Changing a helical minibinder against a Helicobacter DUF779 protein

The target, a DUF779 domain-containing protein from Helicobacter, or possibly one domain of it: MRVLLMGVPKVILTEEARALIQELKASHPDFIFYQSCGCCDGSVVYVYDRADFKLGDNDICLGSVGGVEFYMHKNQYAYQKHTQLILSVKPIEASEYSLEYGMGKSFEIKSRLFTSEELKAIEQEII

The starting binder, 79 residues long: QLYIVILLYDILLELKKNKLGMSKKELIELYKLILKIFKRFLKQGHDDKENVYRIIYAQIKAIIKRRRRRKEEEEAQQQ

In silico complex, binder last:
């Protein structure tokens, strides 16, 4: 219901992020992305082993990027429902709480507002 | 609420079981960091406490797995 898969993706990725995903899969073949809401530094994306993150009823899947599912708490989604999320890479070491720590670079989220045409397409896909 | 207690207990058991080569001082510092994260979530008015516990659990597991991997690499190099 809240996953926007068939027209305007909620989450997309850069080629740098795609490359980092492939690099990380060598050590962690089954991981997820989770964007934390307002923890220590706002909109921080973390990488967790799927087996180590027990999804709750209030976690929603925003889609897949690079073959990896991206999750967010519904309260965070409510604040960001009008934006497209762009999974990117920054040349800064990750938090040690995230699986990509030690690689000298980390995932980050950038965002843009959807256009009016994109918002219309999204509303038509919601059942 | 019972499963929140179960999740916290699982975190404590995992720390006790792992024998990560962590000193007592390192374990205390890790525990302090977990409490800092938890307190920050509470101050920000996050009302989904179960989500907070799940995030903390996943973060602890990431640290434990990384330390285990480093220890295995060090042992292989010493052979």
């Amino acid at each position: 219901m809240r996953v926007l898969l068939m027209g305007v993706p909620k989450v997309i990725l850069t080629e740098e992020a795609r490359a980092l995903i492939q690099e990380l899969k060598a050590s962690h073949p089954d991981f997820i992305f989770y964007q934390s809401c307002g923890c220590c530094d706002g909109s921080v994306v973390y990488v967790y082993d799927r087996a180590d993150f027990k999804l709750g009823d209030n976690d929603i899947c925003l889609g897949s990027v690079g073959g990896v599912e991206f999750y967010m708490h519904k309260n965070q989604y409510a604040y960001q429902k009008h934006t497209q999320l762009i999974l990117s890479v920054k040349p800064i070491e990750a938090s040690e709480y995230s699986l990509e720590y030690g690689m000298g670079k980390s995932f980050e989220i950038k965002s843009r507002l959807f256009t009016s045409e994109e918002l219309k397409a999204i509303e038509q896909e919601i059942i | 609420q019972l499963y929140i207690v179960i999740l916290l207990y699982d975190i404590l058991l995992e720390l006790k079981k792992n024998k990560l080569g962590m000193s007592k001082k390192e374990l205390i510092e890790l525990y302090k960091l977990i409490l800092k994260i938890f307190k920050r979530f509470l101050k920000q008015g996050h009302d989904d406490k179960e989500n907070v516990y799940r995030i903390i659990y996943a973060q602890i597991k990431a640290i434990i797995k990384r330390r285990r991997r480093r220890k295995e690499e060090e042992e292989a190099q010493q052979q």

The site on the target includes strand residues such as Tyr34, Tyr46, Tyr48, Asp59 and His73, helical Asp52, and loops carrying Cys37, Phe53 to Gly56, and Glu96 to Leu99. Every structure and effect on binding here is a computed estimate, presumably reasonable but never measured. Each mutant is made from and compared with the baseline, the best design so far. That is initially the starting binder, which the prediction cannot place reliably on the target.

1. What happens with Phe41→Ser in the binder's second helix and Ile63→Tyr in its third? Neither old residue has a known partner. Predicted affinity is lower, and the placement stays uncertain. Trading a large nonpolar ring for serine might loosen the binder's own fold, but the two changes cannot be separated.

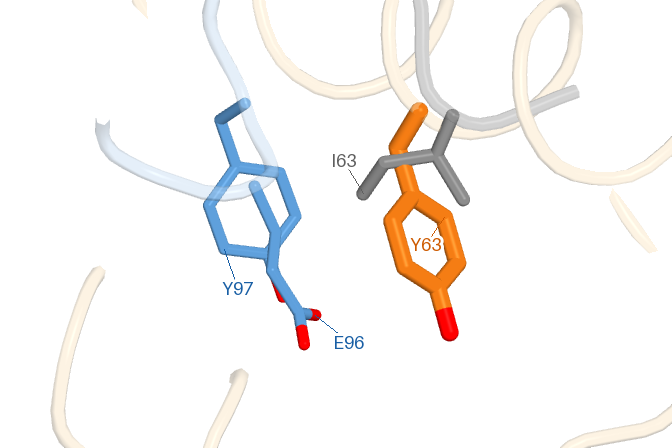
Ile63→Tyr with target Glu96 and Tyr97; in close-ups the old side chain is gray, the new one orange and the target's residues blue. These views use one predicted model apiece and draw its polar contacts as dashes; only those that persist from model to model count as bonds in the text.

2. How does the binder take Asp10→Glu in the first helix and Lys65→His in the third, two positions without defined contacts? It scores level with the baseline. Lengthening an acid and giving up most of a positive charge leave it still unplaced, and neither change is kept.

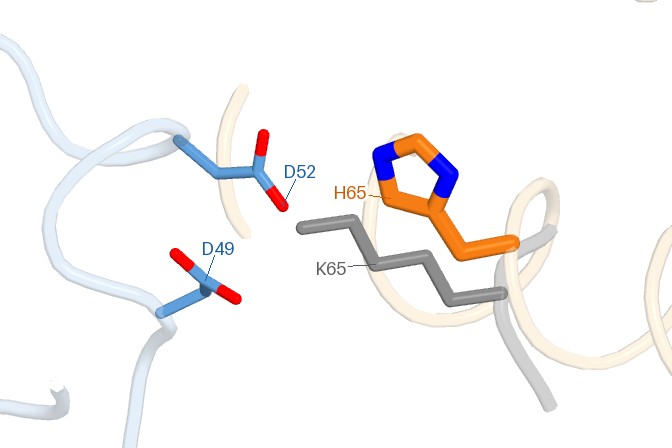
Lys65→His with target Asp49 and Asp52.

3. Does Lys61→Leu matter, removing a third-helix charge that has no established partner? Predicted affinity is about the same. The binder still has no dependable position, so this says little about what the residue would need within an interface.

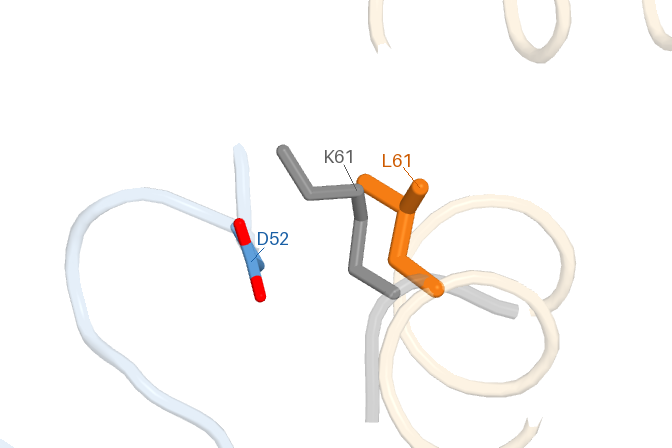
Lys61→Leu with target Asp52.

4. What of Arg40→Met in the second helix and Ile55→Val in the third, where contacts are likewise unknown? The mutant is predicted to bind worse. One change removes a charge and the other trims a nonpolar side chain, but no trustworthy interface appears to explain the result.

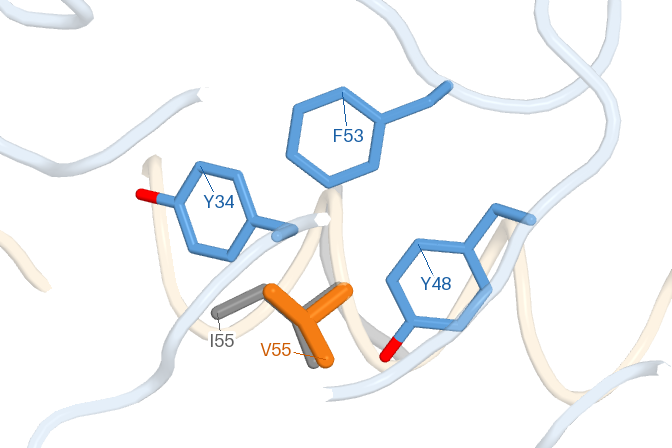
Ile55→Val with target Tyr34, Tyr48 and Phe53.

5. Suppose the third helix receives Arg54→Lys and Ala58→Arg, neither with a known partner: what follows? A predicted loss, again without a settled placement. Arginine needs far more room than alanine, so crowding is possible, though nothing here demonstrates it.

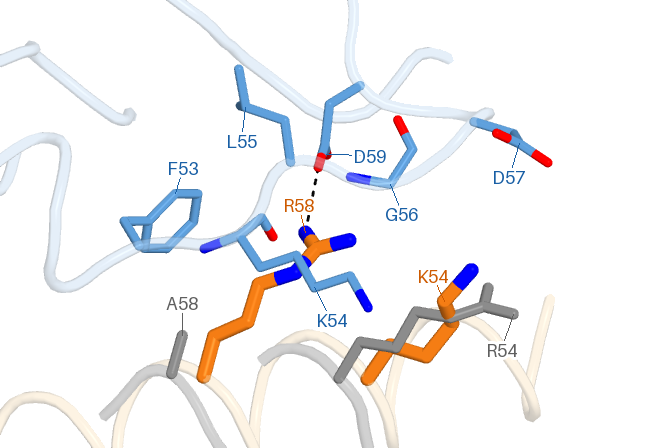
Ala58→Arg and Arg54→Lys with target Phe53, Lys54, Leu55 and Asp59, the old binder laid onto the new pose.

6. Can histidine stand in for lysines a helical turn apart, as in Lys61→His and Lys65→His? Their contacts are undefined. This mutant is expected to be a weaker binder and remains unplaced. Changes at either position were tolerated before, so losing both charges together may be the cost.

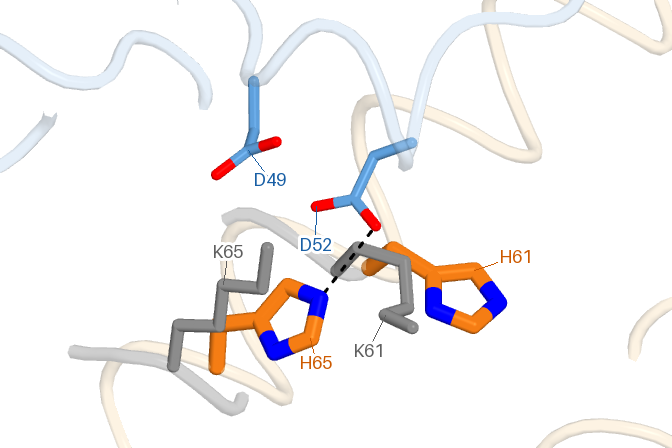
Lys65→His and Lys61→His with target Asp49 and Asp52.

7. What comes of Asp48→Asn, in the loop before the third helix, with Tyr57→Ile in that helix? Neither old residue has an assigned partner. The pair scores below the baseline. A charge and an aromatic ring go together, and with the position still doubtful, neither can be singled out.

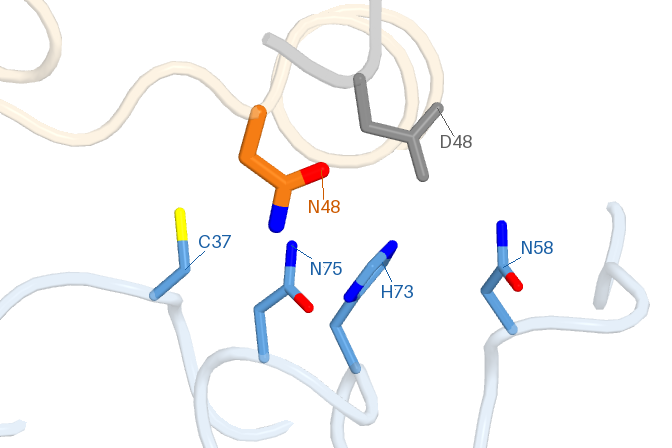
Asp48→Asn with target Cys37, Asn58, His73 and Asn75.

8. How do smaller side chains fare, with Leu7→Ala in the first helix and Asp48→Ser in the loop, both lacking known contacts? Predicted affinity is lower, and no reliable complex forms. Both mutants that replace Asp48 lose ground, hinting that the acid is useful, though each carries another change.

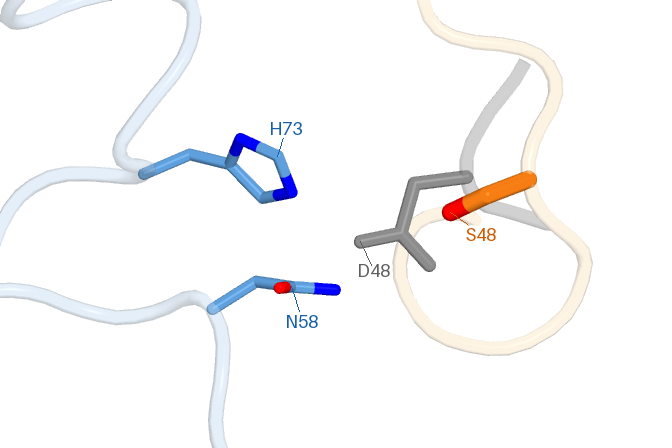
Asp48→Ser with target Asn58 and His73.

9. What does Ala62→Val do, enlarging a third-helix residue that has no known partner? It brings a large predicted gain and becomes the baseline. The binder now takes a definite position, with Val62 nestled against target Tyr48, Tyr97, Ser98 and Leu99. The branched, nonpolar side chain probably fills a hollow among these largely hydrophobic residues that alanine is too small to occupy.

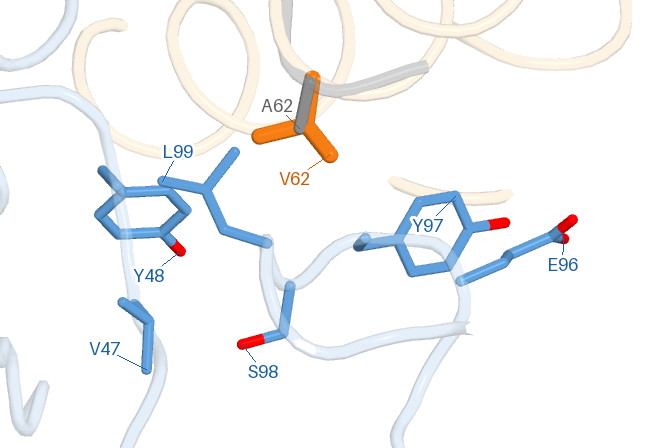
Ala62→Val with target Tyr48, Tyr97, Ser98 and Leu99.

10. What about Gln44→Arg in the second helix with Tyr57→Leu in the third? Gln44 rests on target Asp41, while Tyr57 only grazes target Asp52. The mutant is predicted to bind far worse. Arg44 lies against target Cys39, and Leu57 finds no lasting partner. Binder Arg54 loses its hydrogen bond to the target Leu55 backbone, and binder Gln59 its bond to target Tyr48, suggesting that the third helix has shifted.

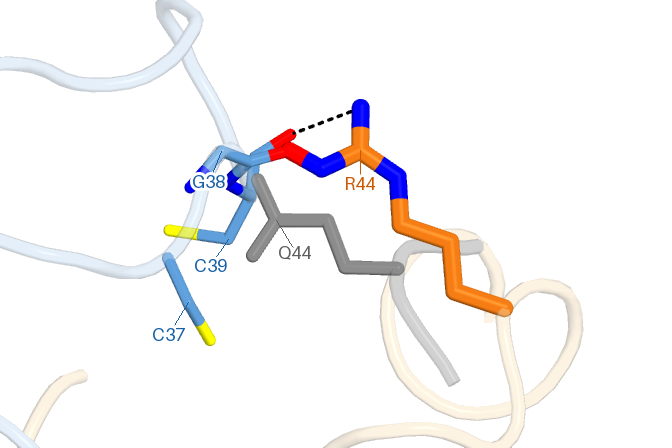
Gln44→Arg with target Cys37, Gly38 and Cys39, the old binder laid onto the new pose.

11. And Gln44→Arg alone, replacing the glutamine that rests on target Asp41? Predicted affinity is essentially unchanged, and the baseline stays. Arg44 makes no persistent contact, and binder Arg54 again loses its backbone bond, so neither interaction seems essential. The previous loss therefore points to Tyr57→Leu, alone or in combination, although the tyrosine's slight contact does not explain its size.

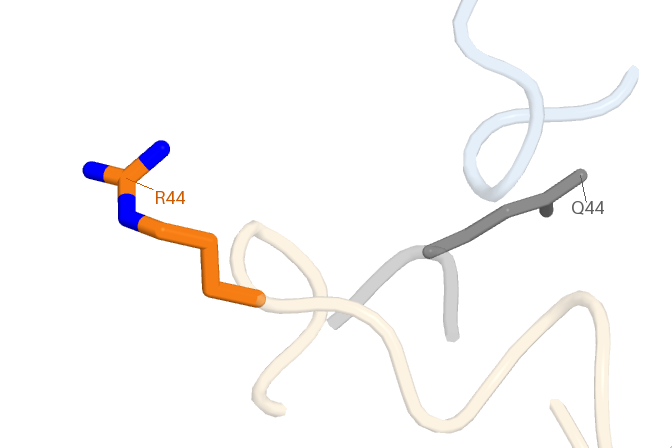
Gln44→Arg, the old binder laid onto the new pose, with no target residue near enough to draw.

12. What follows from Ile55→Asn and Lys61→Arg in the third helix? Ile55 sits against target Tyr34 and Phe53, and Lys61 against target Asp52. This mutant is expected to be a stronger binder, and both changes join Val62 in the baseline. Asn55 keeps the same aromatic neighbours, while Arg61 forms a salt bridge with Asp52. Binder Ile4 and Leu7 now reach target Lys54, whose backbone accepts a hydrogen bond from binder Arg54. Arginine's long reach and broad charged tip plausibly suit the aspartate, but neither change is tested alone.

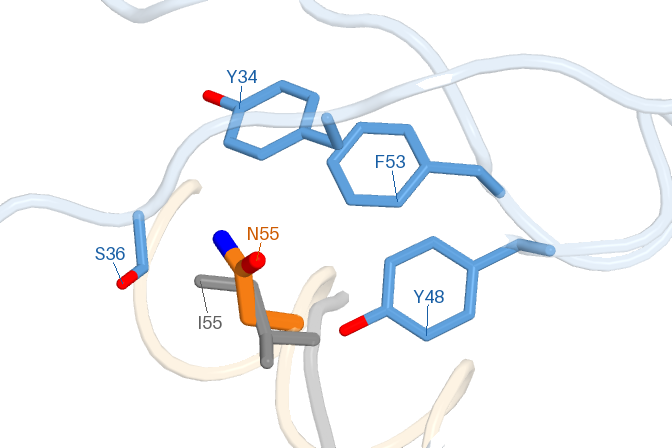
Ile55→Asn with target Tyr34, Ser36, Tyr48 and Phe53.

13. How does the third helix respond to Arg54→Gln and Arg69→Phe? Arg54 bonds to the target Lys54 backbone and lies along target Leu55 and Gly56; Arg69 just brushes target His28. The result is a predicted loss. Neither new residue holds on to the target, and binder Ile4 and Leu7 leave target Lys54. Arg54 had more to give up, making its replacement the likelier cause.

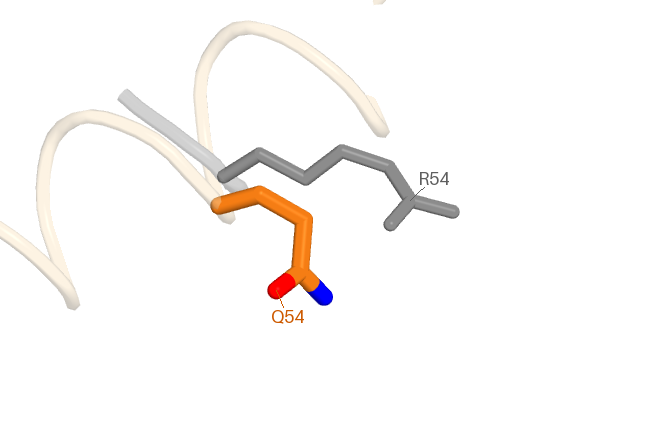
Arg54→Gln, the old binder laid onto the new pose, with no target residue near enough to draw.

14. What is the effect of Leu35→Arg in the second helix with Gln59→Arg in the third? Leu35 has no regular target partner, whereas Gln59 sits among target Tyr46, Tyr48 and Tyr97, hydrogen bonding to Tyr48. The mutant scores below the baseline. Arg35 stays out of contact, and Arg59 keeps the glutamine's partners. However, binder Arg40 leaves target Tyr97 and the first helix leaves target Lys54, so the binder may be seated differently.

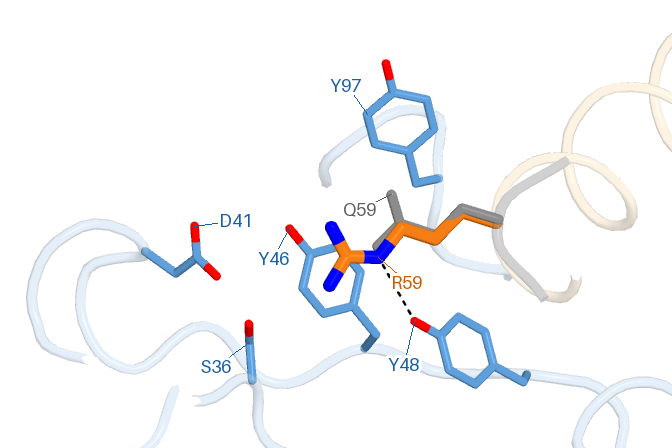
Gln59→Arg with target Tyr46, Tyr48 and Tyr97.

15. What if Gln59→Arg comes with Ile37→Leu instead? Gln59 lies among the target tyrosines, and Ile37, in the second helix, touches target Tyr97. Predicted affinity is lower. Both new residues keep the old partners, yet the same contacts with target Tyr97 and Lys54 vanish elsewhere, casting suspicion on the shared arginine.

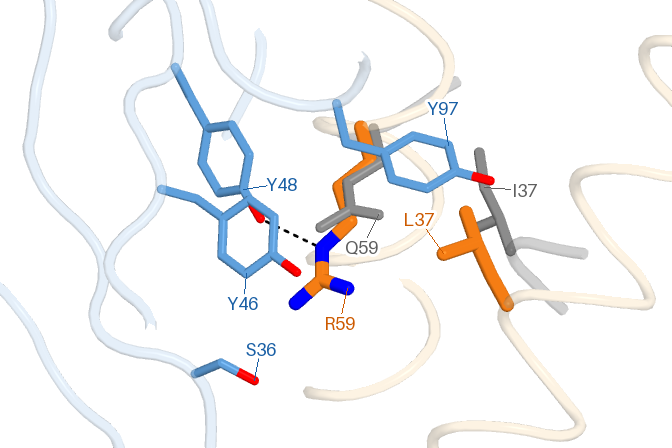
Gln59→Arg and Ile37→Leu with target Tyr46, Tyr48 and Tyr97.

16. Where do Leu7→Met and Arg61→Ile lead? Leu7 touches target Lys54, and Arg61 pairs with target Asp52. The predicted loss is large. Met7 falls out of contact, and Ile61 still meets Asp52 but cannot form a salt bridge. A nonpolar group beside that acid is a plausible cause, though Met7 may contribute. Leucine at 61 was tolerated earlier, but in a binder with no defined interface to lose.

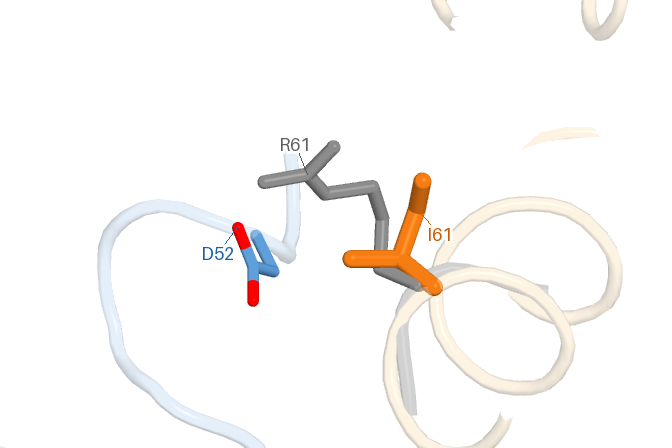
Arg61→Ile with target Asp52.

17. What does Gln59→Arg do by itself, amid target Tyr46, Tyr48 and Tyr97? It is predicted to bind worse. The local contacts survive and binder Asn55 gains a hydrogen bond to target Tyr48, but binder Ile4, Leu7 and Arg40 again lose their partners. The longer, charged side chain probably nudges the binder out of its fit, which would also account for both earlier pairings.

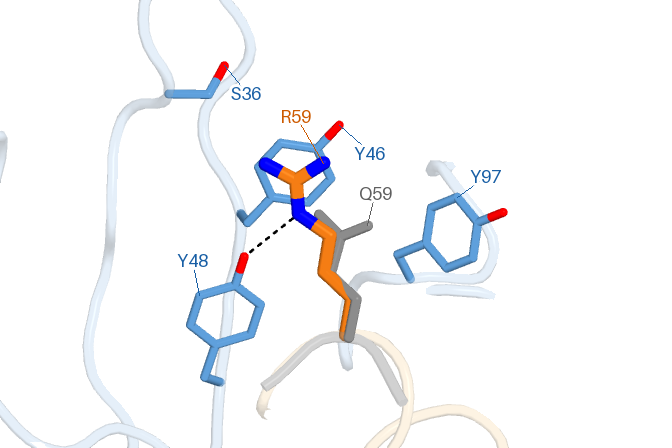
Gln59→Arg with target Ser36, Tyr46, Tyr48 and Tyr97.

18. How does Asn51→Tyr fare near the start of the third helix? Asn51 hydrogen bonds to target Tyr34 and Asp59 and touches target His73. A weaker binder is expected. Tyr51 lies against target Tyr34, Cys37 and His73 and bonds to the Cys37 backbone, but the original hydrogen bonds disappear, as do the first helix's contacts with target Lys54. The ring seems a poor substitute for a compact amide in this polar spot.

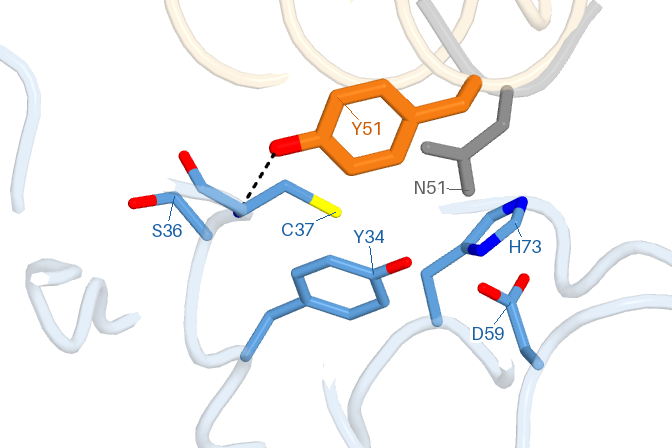
Asn51→Tyr with target Tyr34, Cys37, Asp59 and His73.

19. What happens when Arg40→Glu accompanies Asn51→Tyr? Arg40 leans on target Tyr97, and Asn51 bonds to target Tyr34 and Asp59. The mutant scores far below the baseline. Tyr51 behaves as before, while Glu40 has no stable contact. Since the drop exceeds that for tyrosine alone, Glu40 probably adds to it, by abandoning Tyr97 and perhaps by bringing negative charge near target Glu96.

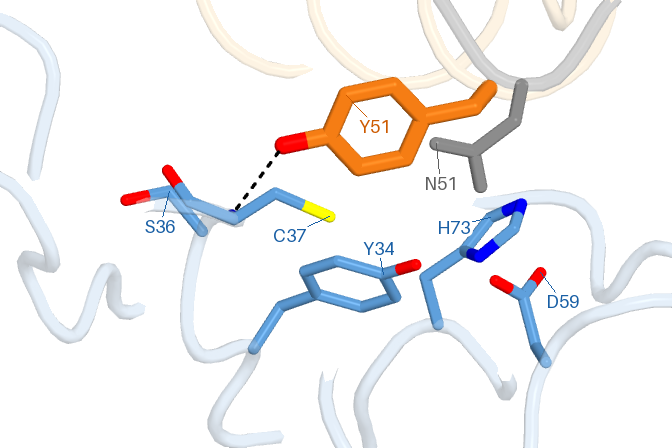
Asn51→Tyr with target Tyr34, Ser36, Cys37, Asp59 and His73.

The best design overall is mutant 12, carrying Ala62→Val, Ile55→Asn and Lys61→Arg. It is predicted to bind far better than the start, with a confidently modelled interface.

Its sequence: QLYIVILLYDILLELKKNKLGMSKKELIELYKLILKIFKRFLKQGHDDKENVYRNIYAQIRVIIKRRRRRKEEEEAQQQ

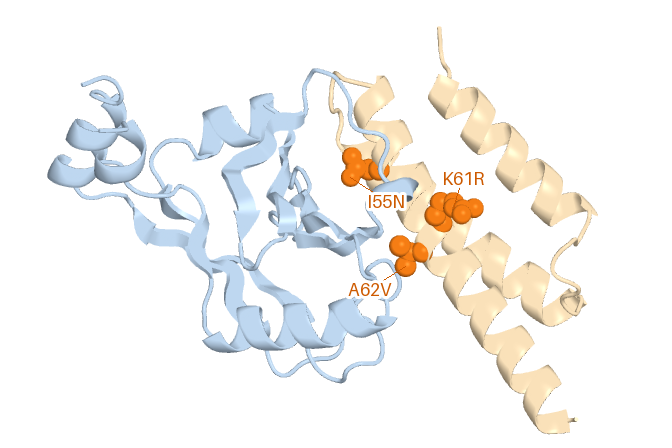
The whole final complex, target pale blue and binder pale orange, with side chains that differ from the start as orange spheres.

So what does this target want? The predictions favor an interface carried by the binder's third helix, above all a compact hydrophobic residue, valine, at 62 against target Tyr48, Tyr97 and Leu99. Nearby they favor neutral amides: Gln59 among the target tyrosines, and Asn51 bonding to target Tyr34 and Asp59. Positive side chains appear to suit the acidic patch, with binder Arg61 pairing with target Asp52, and binder Lys65 with target Asp49 and Asp52.

Less certain support goes to binder Arg54 along the target's Lys54 loop, Arg40 beside target Tyr97, Asn55 against target Tyr34 and Phe53, and tyrosine at 57. Binder Arg66 bonds to the target backbone at Glu96 and Ser98, but is never varied. The predictions argue against arginine at 59 and tyrosine at 51 and, from paired changes only, against an acid at 40, leucine at 57 and a nonpolar residue at 61.